# Improving a minibinder against a protein arginine phosphatase

The target is a low molecular weight protein arginine phosphatase from an Oscillospiraceae bacterium, and the binder is a 68-residue helical miniprotein.

Target sequence: MNIMFVCTGNTCRSPMAGGLFQSIDAEGGFEVSTAGISTHTPSPASENAVTVMAEMGVDISDHESRQITKEHIADADLILTMTSGHRNVLVDLFPQYSDKIFSLCEYAYGTDDDVSDPYGGDVDVYRHCATQLKDAVSAVYDKITSKGGTV

Starting binder: QSKEEIKEDIKLMIRLAELKLPFGLEEVVLLAENTGDPKKVRELYEEVIKNYKEDLKEIEEKIIEYIQ

Co-folded model of the target and the binder:
């Protein structure tokens, strides 16, 4: 199963979400990818994102940002966006794939909440964001690995 | 790649360029709020505009491909 996390620049929220999901998926049953809506030059994850992930035992230091493409959307089985605004853009571009595109909090919790952008903030802002992401991706993992006794 | 496929790619590229520009400009506003540093804000704004111009150049190149 291929899961793609999406944010704006693919240097902060989505690399952290992807790394955290991979760390939970100890058996490696999922393919995890990330992308951004508005990127151009491949860029590393932000220093604060790398630092906070390392504090949590997750290594994203080799991350390079990538611009989302039609092929990335078509290849993913589940697409989780950091905000409803991101979801709305992808559904507008690719209405045929709307059934597999959700905001993270909608999929995890059934709520309208967005993961706020930590860009320009200090490491404590990134830690708070990382905690929110860890909780949400843990709920996603539990949901798709047959939580509630469904076979 | 067929001419119809190139035409559909051009439409998608135009739509993506239109939809992603506001996200870049919102990050400029966020940087202004968080730092208050006019030099850093100007640098990010110029990068956002440069990236949009690169998108337009890619669209132009694809249009040229379409007519060949």
């Amino acid at each position: 199963m291929n899961i793609m996390f999406v944010c704006t620049g693919n240097t902060c929220r989505s690399p952290m979400a992807g790394g955290l999901f991979q760390s939970i998926d100890a058996e490696g049953g999922f393919e995890v990818s990330t992308a951004g809506i508005s990127t151009h030059t491949p860029s590393p994850a932000s220093e604060n994102a790398v630092t906070v992930m390392a504090e949590m035992g997750v290594d994203i230091s080799d991350h390079e940002s990538r611009q989302i493409t039609k092929e990335h959307i078509a290849d993913a089985d589940l697409i989780l966006t950091m905000t409803s605004g991101h979801r709305n853009v992808l559904v507008d571009l690719f209405p045929q794939y709307s059934d597999k595109i959700f905001s993270l909090c909608e999929y995890a919790y059934g709520t309208d909440d967005d993961v706020s952008d930590p860009y320009g903030g200090d490491v404590d802002v990134y830690r708070h964001c990382a905690t929110q992401l860890k909780d949400a991706v843990s709920a996603v993992y539990d949901k798709i690995t047959s939580k509630g006794g469904t076979v | 790649q067929s001419k119809e496929e190139i035409k559909e790619d051009i439409k998608l590229m135009i739509r993506l360029a239109e939809l992603k520009l506001p996200f870049g400009l919102e990050e400029v506003v966020l940087l202004a709020e968080n730092t208050g540093d006019p030099k850093k804000v100007r640098e990010l704004y110029e990068e956002v505009i440069k990236n949009y111009k690169e998108d337009l150049k890619e669209i132009e190149e694809k249009i040229i491909e379409y007519i060949q």

The site on the target includes three loop segments: T8 to C12, with R13 just beyond; the mostly polar I37 to H40; and D117 to G121, which offers an acid and the ring of Y119. The target's G85, H86, V89, D92, L93 and F94 form a largely helical, partly hydrophobic patch, while its Q67 and K70 add polar groups.

Everything said here about binding, structures and outcomes alike, is computed rather than measured. Each round mutates the incumbent, the best binder so far, and is judged against it.

## Round 1: L12S, N51V

L12S puts a small polar residue in the binder's first helix, and N51V a branched hydrophobic one in its second. The starting design cannot be placed reliably on the target, so its contacts are unknown.

In summary, the pair is a predicted setback. The variant cannot be placed either, leaving no contacts to explain why.

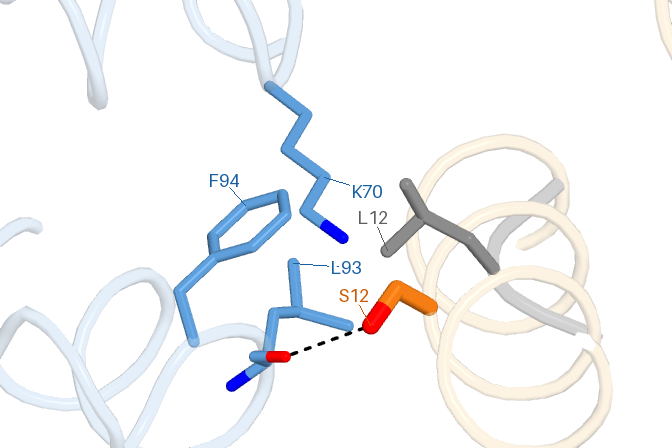
Binder mutation L12S, with the old side chain in gray, the new one in orange, and target K70, L93 and F94 in blue. Throughout, dashed lines are the polar contacts of just the one model drawn; the description keeps to bonds found in a majority of the models.

## Round 2: R15Y, D55G

R15Y trades a positive charge for a ring in helix 1, and D55G removes an acid from helix 2.

This variant is predicted to bind worse, and its position remains uncertain. Glycine tends to destabilize helices, which may contribute.

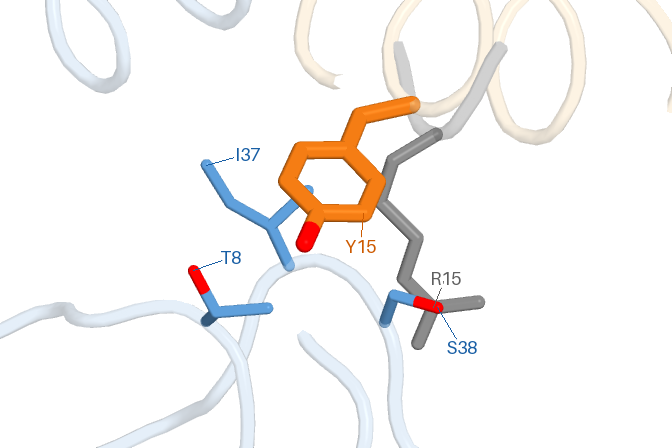
R15Y with target T8, I37 and S38, the old binder laid onto the new pose.

## Round 3: K20F, L31R

Within helix 1, K20F makes a charged position aromatic, while L31R makes a hydrophobic one charged.

The variant is one to drop, with weaker expected binding. Without a dependable model of the complex, the cause stays open.

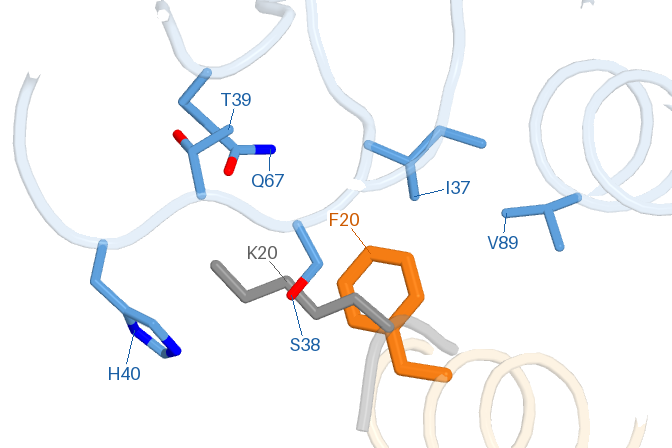
K20F with target I37 to H40, Q67 and V89.

## Round 4: K20N, F23L, N34T

These helix 1 mutations remove a charge, replace a ring with leucine, and exchange an amide for threonine.

The likely effect is that binding gets weaker. No trustworthy interface emerges to show which mutation matters.

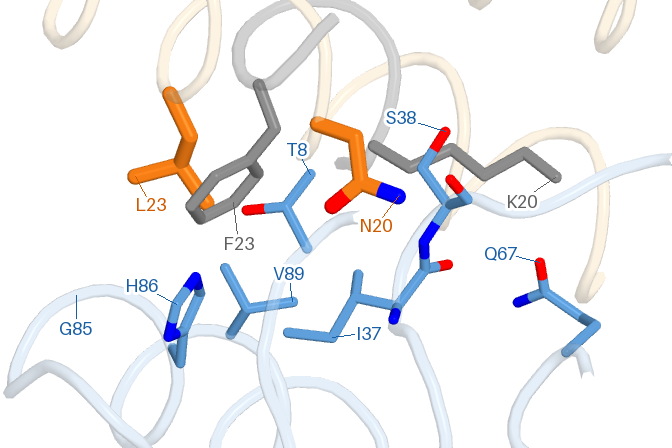
K20N and F23L with target T8, I37, S38, Q67, H86 and V89.

## Round 5: L16V, K20D

L16V shortens a hydrophobic side chain, and K20D reverses a charge one turn further along helix 1.

The prediction amounts to a setback. Valine suits helices less well than leucine, but the docking is too uncertain to support an explanation.

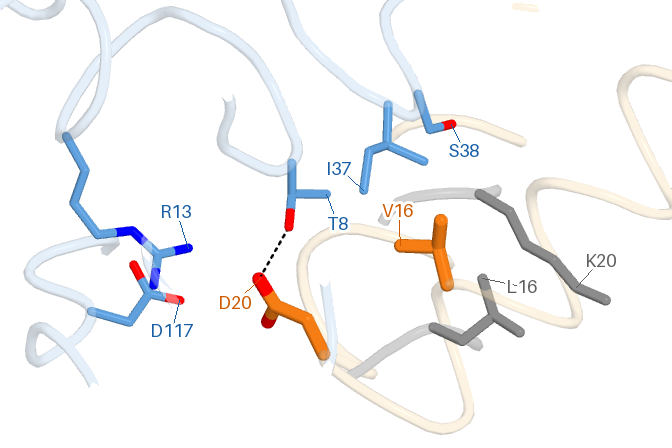
K20D and L16V with target T8, R13, I37, S38 and D117, the old binder laid onto the new pose.

## Round 6: L12I, N34R

L12I moves a side-chain branch closer to the backbone, and N34R adds a long, positive residue late in helix 1.

The variant is computed to bind worse. Its contacts are unresolved, and neither mutation can be blamed alone.

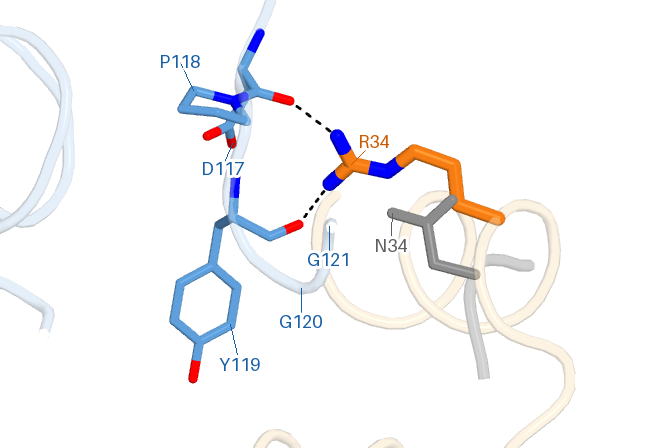
N34R with target D117 to G121.

## Round 7: F23Y, L30R, E54K

F23Y adds a hydroxyl and L30R a positive charge to helix 1, while E54K reverses a charge in helix 2.

For this variant the prediction is roughly no gain, no loss. It still lacks a convincing placement, and the starting design remains the incumbent.

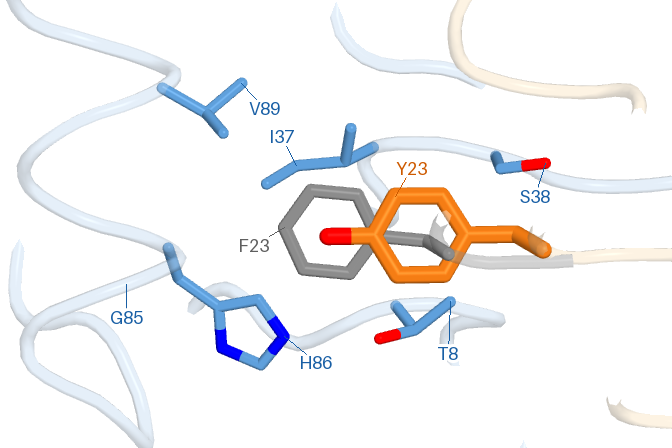
F23Y with target T8, I37, S38, G85, H86 and V89.

## Round 8: E27R, N34R

Arginines replace an acid and an amide two turns apart, on the same face of helix 1.

The likely effect is that binding gets stronger, and both mutations are carried forward. The binder now has a defined position. Its R27 forms a salt bridge with target D117 and rests against target Y119, despite lying near the target's positive R13. Its R34 hydrogen bonds to the backbone of target D117, P118 and Y119 and lies against target P118 and G120.

The old glutamate may have been repelled by target D117, whereas arginine complements both acids and backbone carbonyls. N34R brought no gain alongside L12I, so its value may depend on the accompanying mutation.

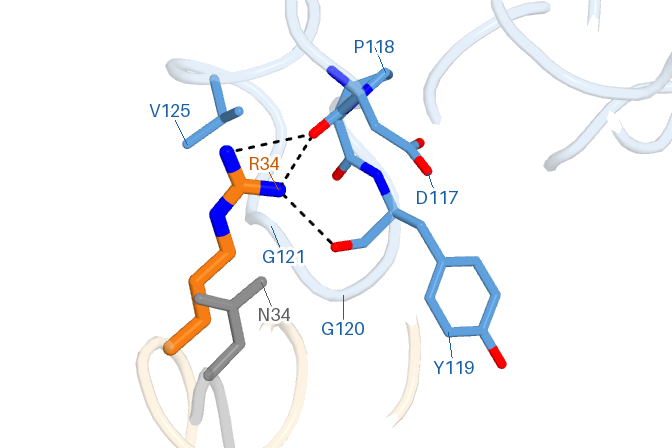
N34R with target D117 to G121 and V125.

## Round 9: R27V, E54Q

R27V replaces the arginine that meets target D117 and Y119. E54Q neutralizes a residue with no consistent target contact.

In summary, this is a large predicted setback, and the binder loses its defined position. Removing the salt bridge is the likelier cause, although E54Q is not tested separately.

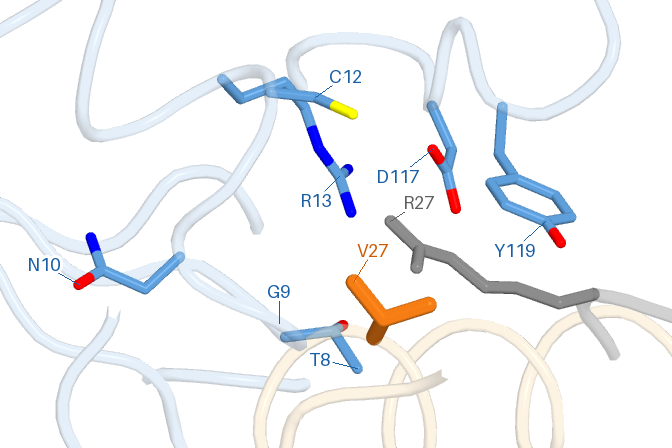
R27V with target T8, R13, D117 and Y119, the variant laid onto the earlier design's pose.

## Round 10: K20R, L44Y, E47K

Binder K20 lies against target I37 and S38. In helix 2, binder L44 touches target Y119, while binder E47 has no regular partner.

The variant is predicted to bind far better and becomes the incumbent. Binder R20 keeps the lysine's contacts and adds hydrogen bonds to the target's H40, Q67 and I37 backbone. Binder Y44 still touches target Y119, and binder K47 stays unengaged. Binder L16, L19 and F23 gain contacts with target L93, D92 and G85, respectively, though binder D9 loses its salt bridge to target K70 and binder F23 leaves target T8.

Arginine can donate hydrogen bonds across a broader front than lysine, which plausibly suits this polar loop, but the gain belongs to the three mutations together.

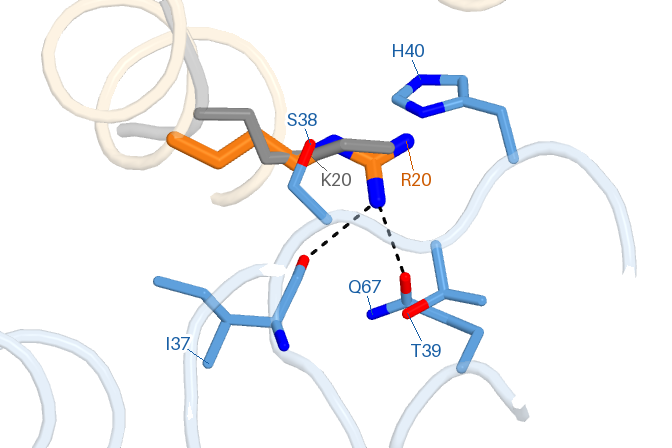
K20R with target I37 to H40 and Q67.

## Round 11: R15W, R20H, N51Q

Binder R15 forms a salt bridge with target D92 and touches target L93. Binder R20 bonds to target I37, H40 and Q67, and binder N51 meets target H40 through packing and a backbone hydrogen bond.

The variant is one to drop: predicted binding is far worse, with no reliable placement. Losing two arginines probably removes polar anchors from separate parts of the site.

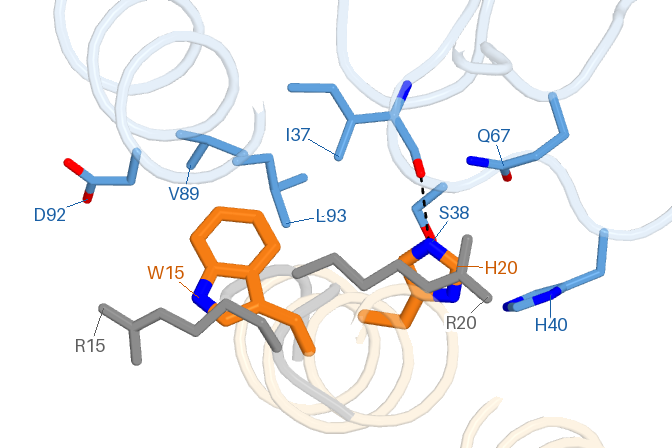
R20H and R15W with target I37, S38, H40, Q67, D92 and L93.

## Round 12: L16V, F23W, N51H

Binder L16 touches target L93, binder F23 sits against target G85, H86 and V89, and binder N51 adjoins target H40.

The likely effect is that binding gets much weaker. Binder V16 no longer reaches the target consistently, W23 contacts the target's T8, I37, H86 and V89, and binder H51 touches target H40 without the backbone bond. Binder L19 also leaves target D92 and L93. A shorter side chain combined with a bulkier ring may unseat helix 1 from the hydrophobic patch.

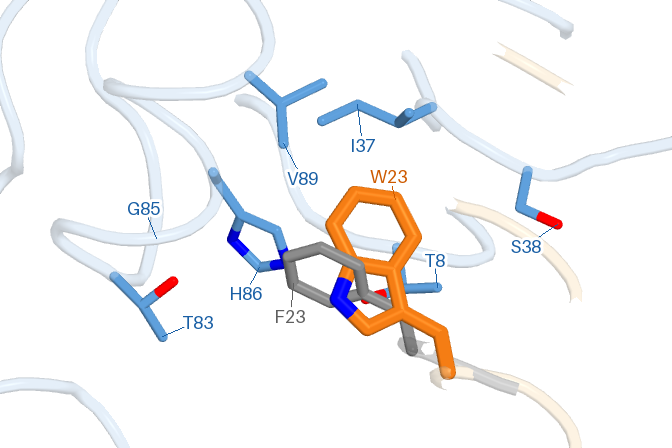
F23W with target T8, I37, G85, H86 and V89.

## Round 13: L12V, N51H, E54D

Binder L12 nestles against target L93 and F94. Binder N51 bonds to target H40, which binder E54 only grazes.

The prediction amounts to a major setback. Binder V12 just brushes target L93, binder D54 makes no lasting contact, and binder F23 leaves target G85. Binder H51 does hydrogen bond to target H40, but that may not repay the lost hydrophobic packing.

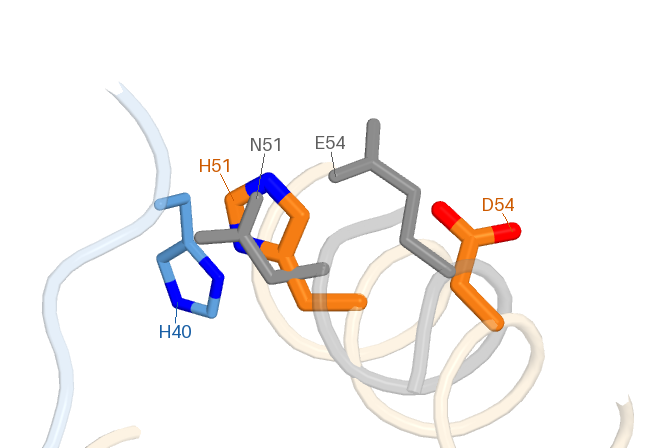
N51H and E54D with target H40.

## Round 14: R15L, F23Y, N51D

These mutations alter the binder's salt-bridge partner for target D92, its ring against target G85, H86 and V89, and its amide beside target H40.

The variant is expected to bind far worse. Binder L15 touches target L93 but cannot form the salt bridge, and binder Y23 abandons the phenylalanine's partners for target T8. Binder L16 and L19 both lose target L93. Since binder D51 preserves the earlier contacts, the helix 1 mutations are the stronger suspects.

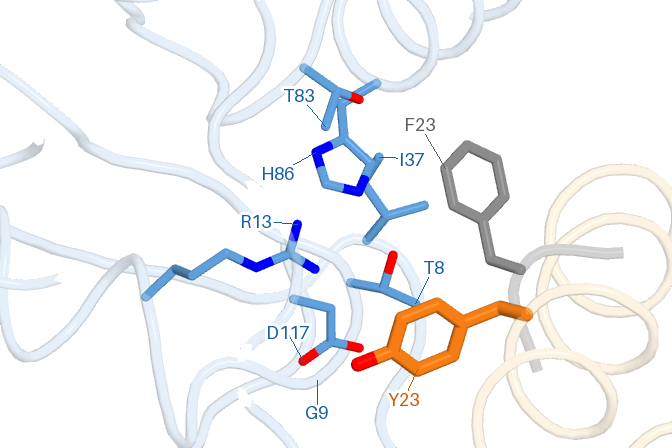
F23Y with target T8, G9, R13, I37, H86 and D117.

## Round 15: V48T, N51S

Both mutations put small hydroxyl-bearing residues in helix 2. Binder V48 has no persistent contact, while binder N51 leans on target H40 and makes a backbone hydrogen bond to it.

The variant is a keeper, predicted to bind better, and becomes the incumbent. Binder T48 hydrogen bonds to target H40 through both backbone and side chain, and binder S51 bonds to the backbone of target T39. Binder D9 regains target K70, binder L19 moves from target D92 and L93 to target I37, and binder R20 trades its bond with target I37 for one with target S38. Short polar side chains may let this loop settle closer, though neither mutation is tested alone.

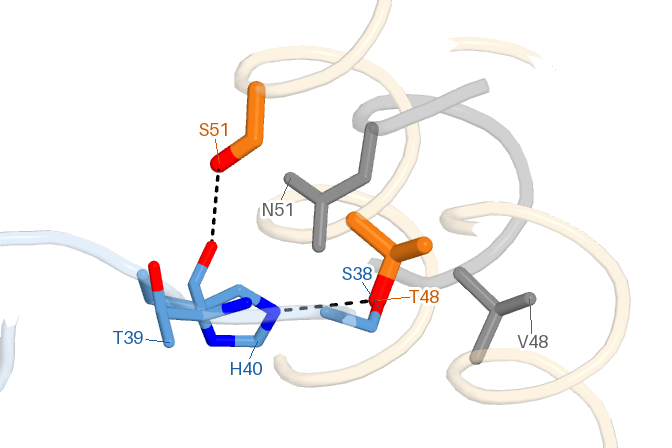
N51S and V48T with target S38, T39 and H40.

## Round 16: R15V, R27W

Binder R15 pairs with target D92 and touches target L93. Binder R27 pairs with target D117 and lies against target T8 and Y119.

The likely effect is that binding gets far weaker, and no credible placement remains. Neither replacement can form a salt bridge, which probably outweighs any relief of repulsion from target R13.

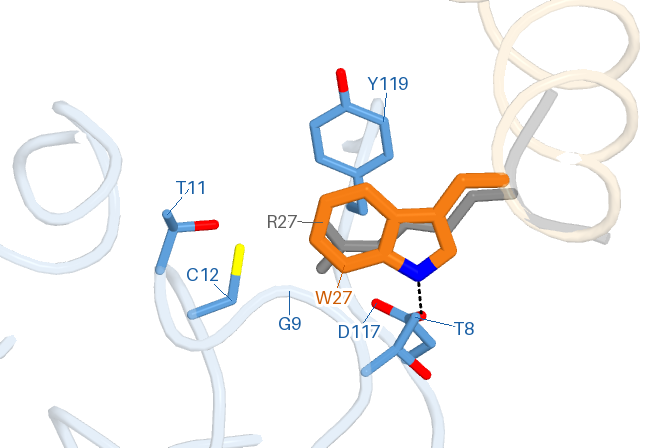
R27W with target T8, G9, T11, C12, D117 and Y119.

## Round 17: R20H, F23W

Binder R20 now bonds to target S38, T39 and Q67, while binder F23 rests on target I37, H86 and V89.

In summary, the pair is a large predicted setback. Binder H20 bonds only to target S38. Binder W23 adds contacts with target T8 and S38, but binder L19, G24 and R27 lose theirs with target I37, S38 and T8, respectively. Histidine seems too short to replace arginine, and tryptophan may crowd its neighbors.

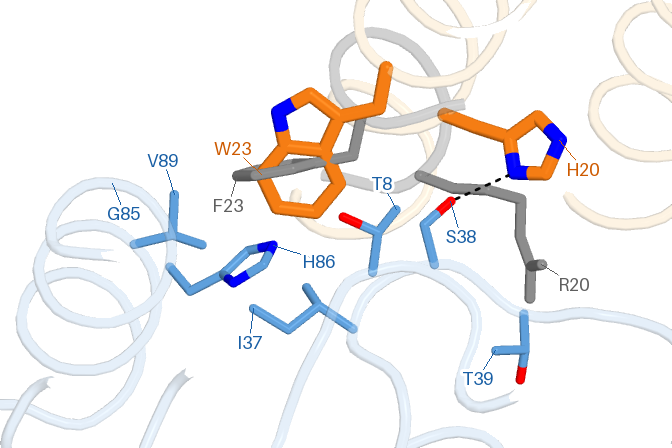
F23W and R20H with target T8, I37, S38, T39, H86 and V89.

## Round 18: R20K, Y44L, S51N

All three mutations restore starting residues. In the incumbent, R20 spans target S38, T39 and Q67, binder Y44 touches target H40 and Y119, and binder S51 bonds to target T39.

The variant is predicted to bind far worse. Binder K20 touches target I37 and S38 without hydrogen bonding, binder L44 retains only target Y119, and binder N51 merely rests on target H40. Binder G24 also loses its bond to target S38. The thinner hydrogen-bond network around this loop is a plausible cause.

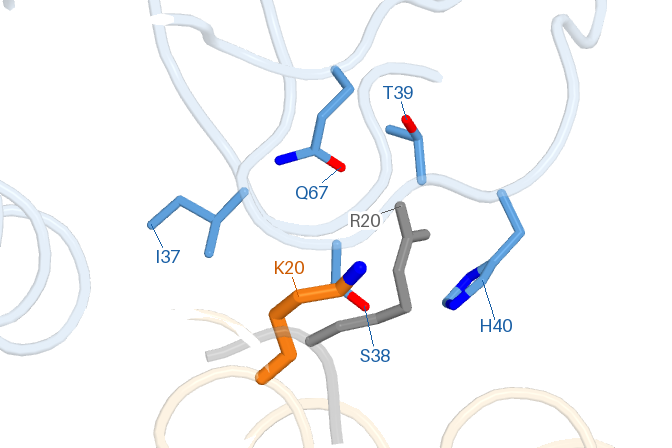
R20K with target I37 to H40 and Q67.

## What this target wants from a binder

The best design comes from round 15. It carries K20R, E27R, N34R, L44Y, E47K, V48T and N51S, has a confidently modelled interface, and is predicted to bind far better than the start.

Final binder: QSKEEIKEDIKLMIRLAELRLPFGLERVVLLAERTGDPKKVREYYEKTIKSYKEDLKEIEEKIIEYIQ

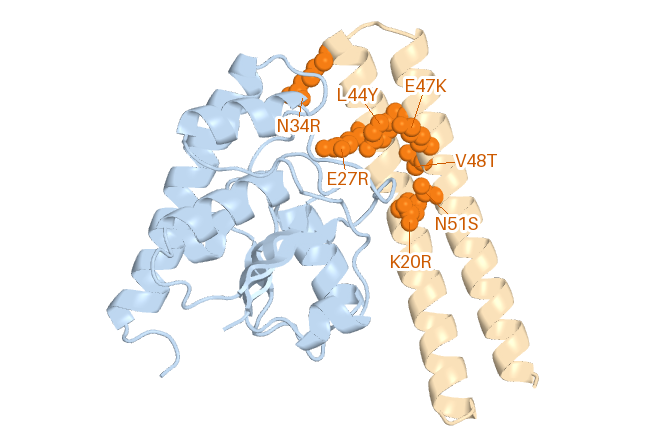
The final complex, with the target in pale blue, the binder in pale orange, and side chains that differ from the start as orange spheres.

The predictions favor arginines along helix 1: at position 15 for target D92, at 20 for target S38, T39 and Q67, at 27 for target D117, and at 34 for the backbone of target D117 to Y119. They also favor leucines at binder positions 12, 16 and 19 and phenylalanine at 23, together covering target I37, H86, V89, L93 and F94. In helix 2, the preferred combination is tyrosine at 44 against target H40 and Y119, with small hydroxyl-bearing residues at 48 and 51 for target H40 and T39.

The predictions disfavor variants that replace the arginines at 15, 20 or 27, shorten the leucines at 12 or 16, or enlarge the ring at 23 once the interface has formed. Because every round combines mutations, these preferences are firmer for the combinations than for any single residue.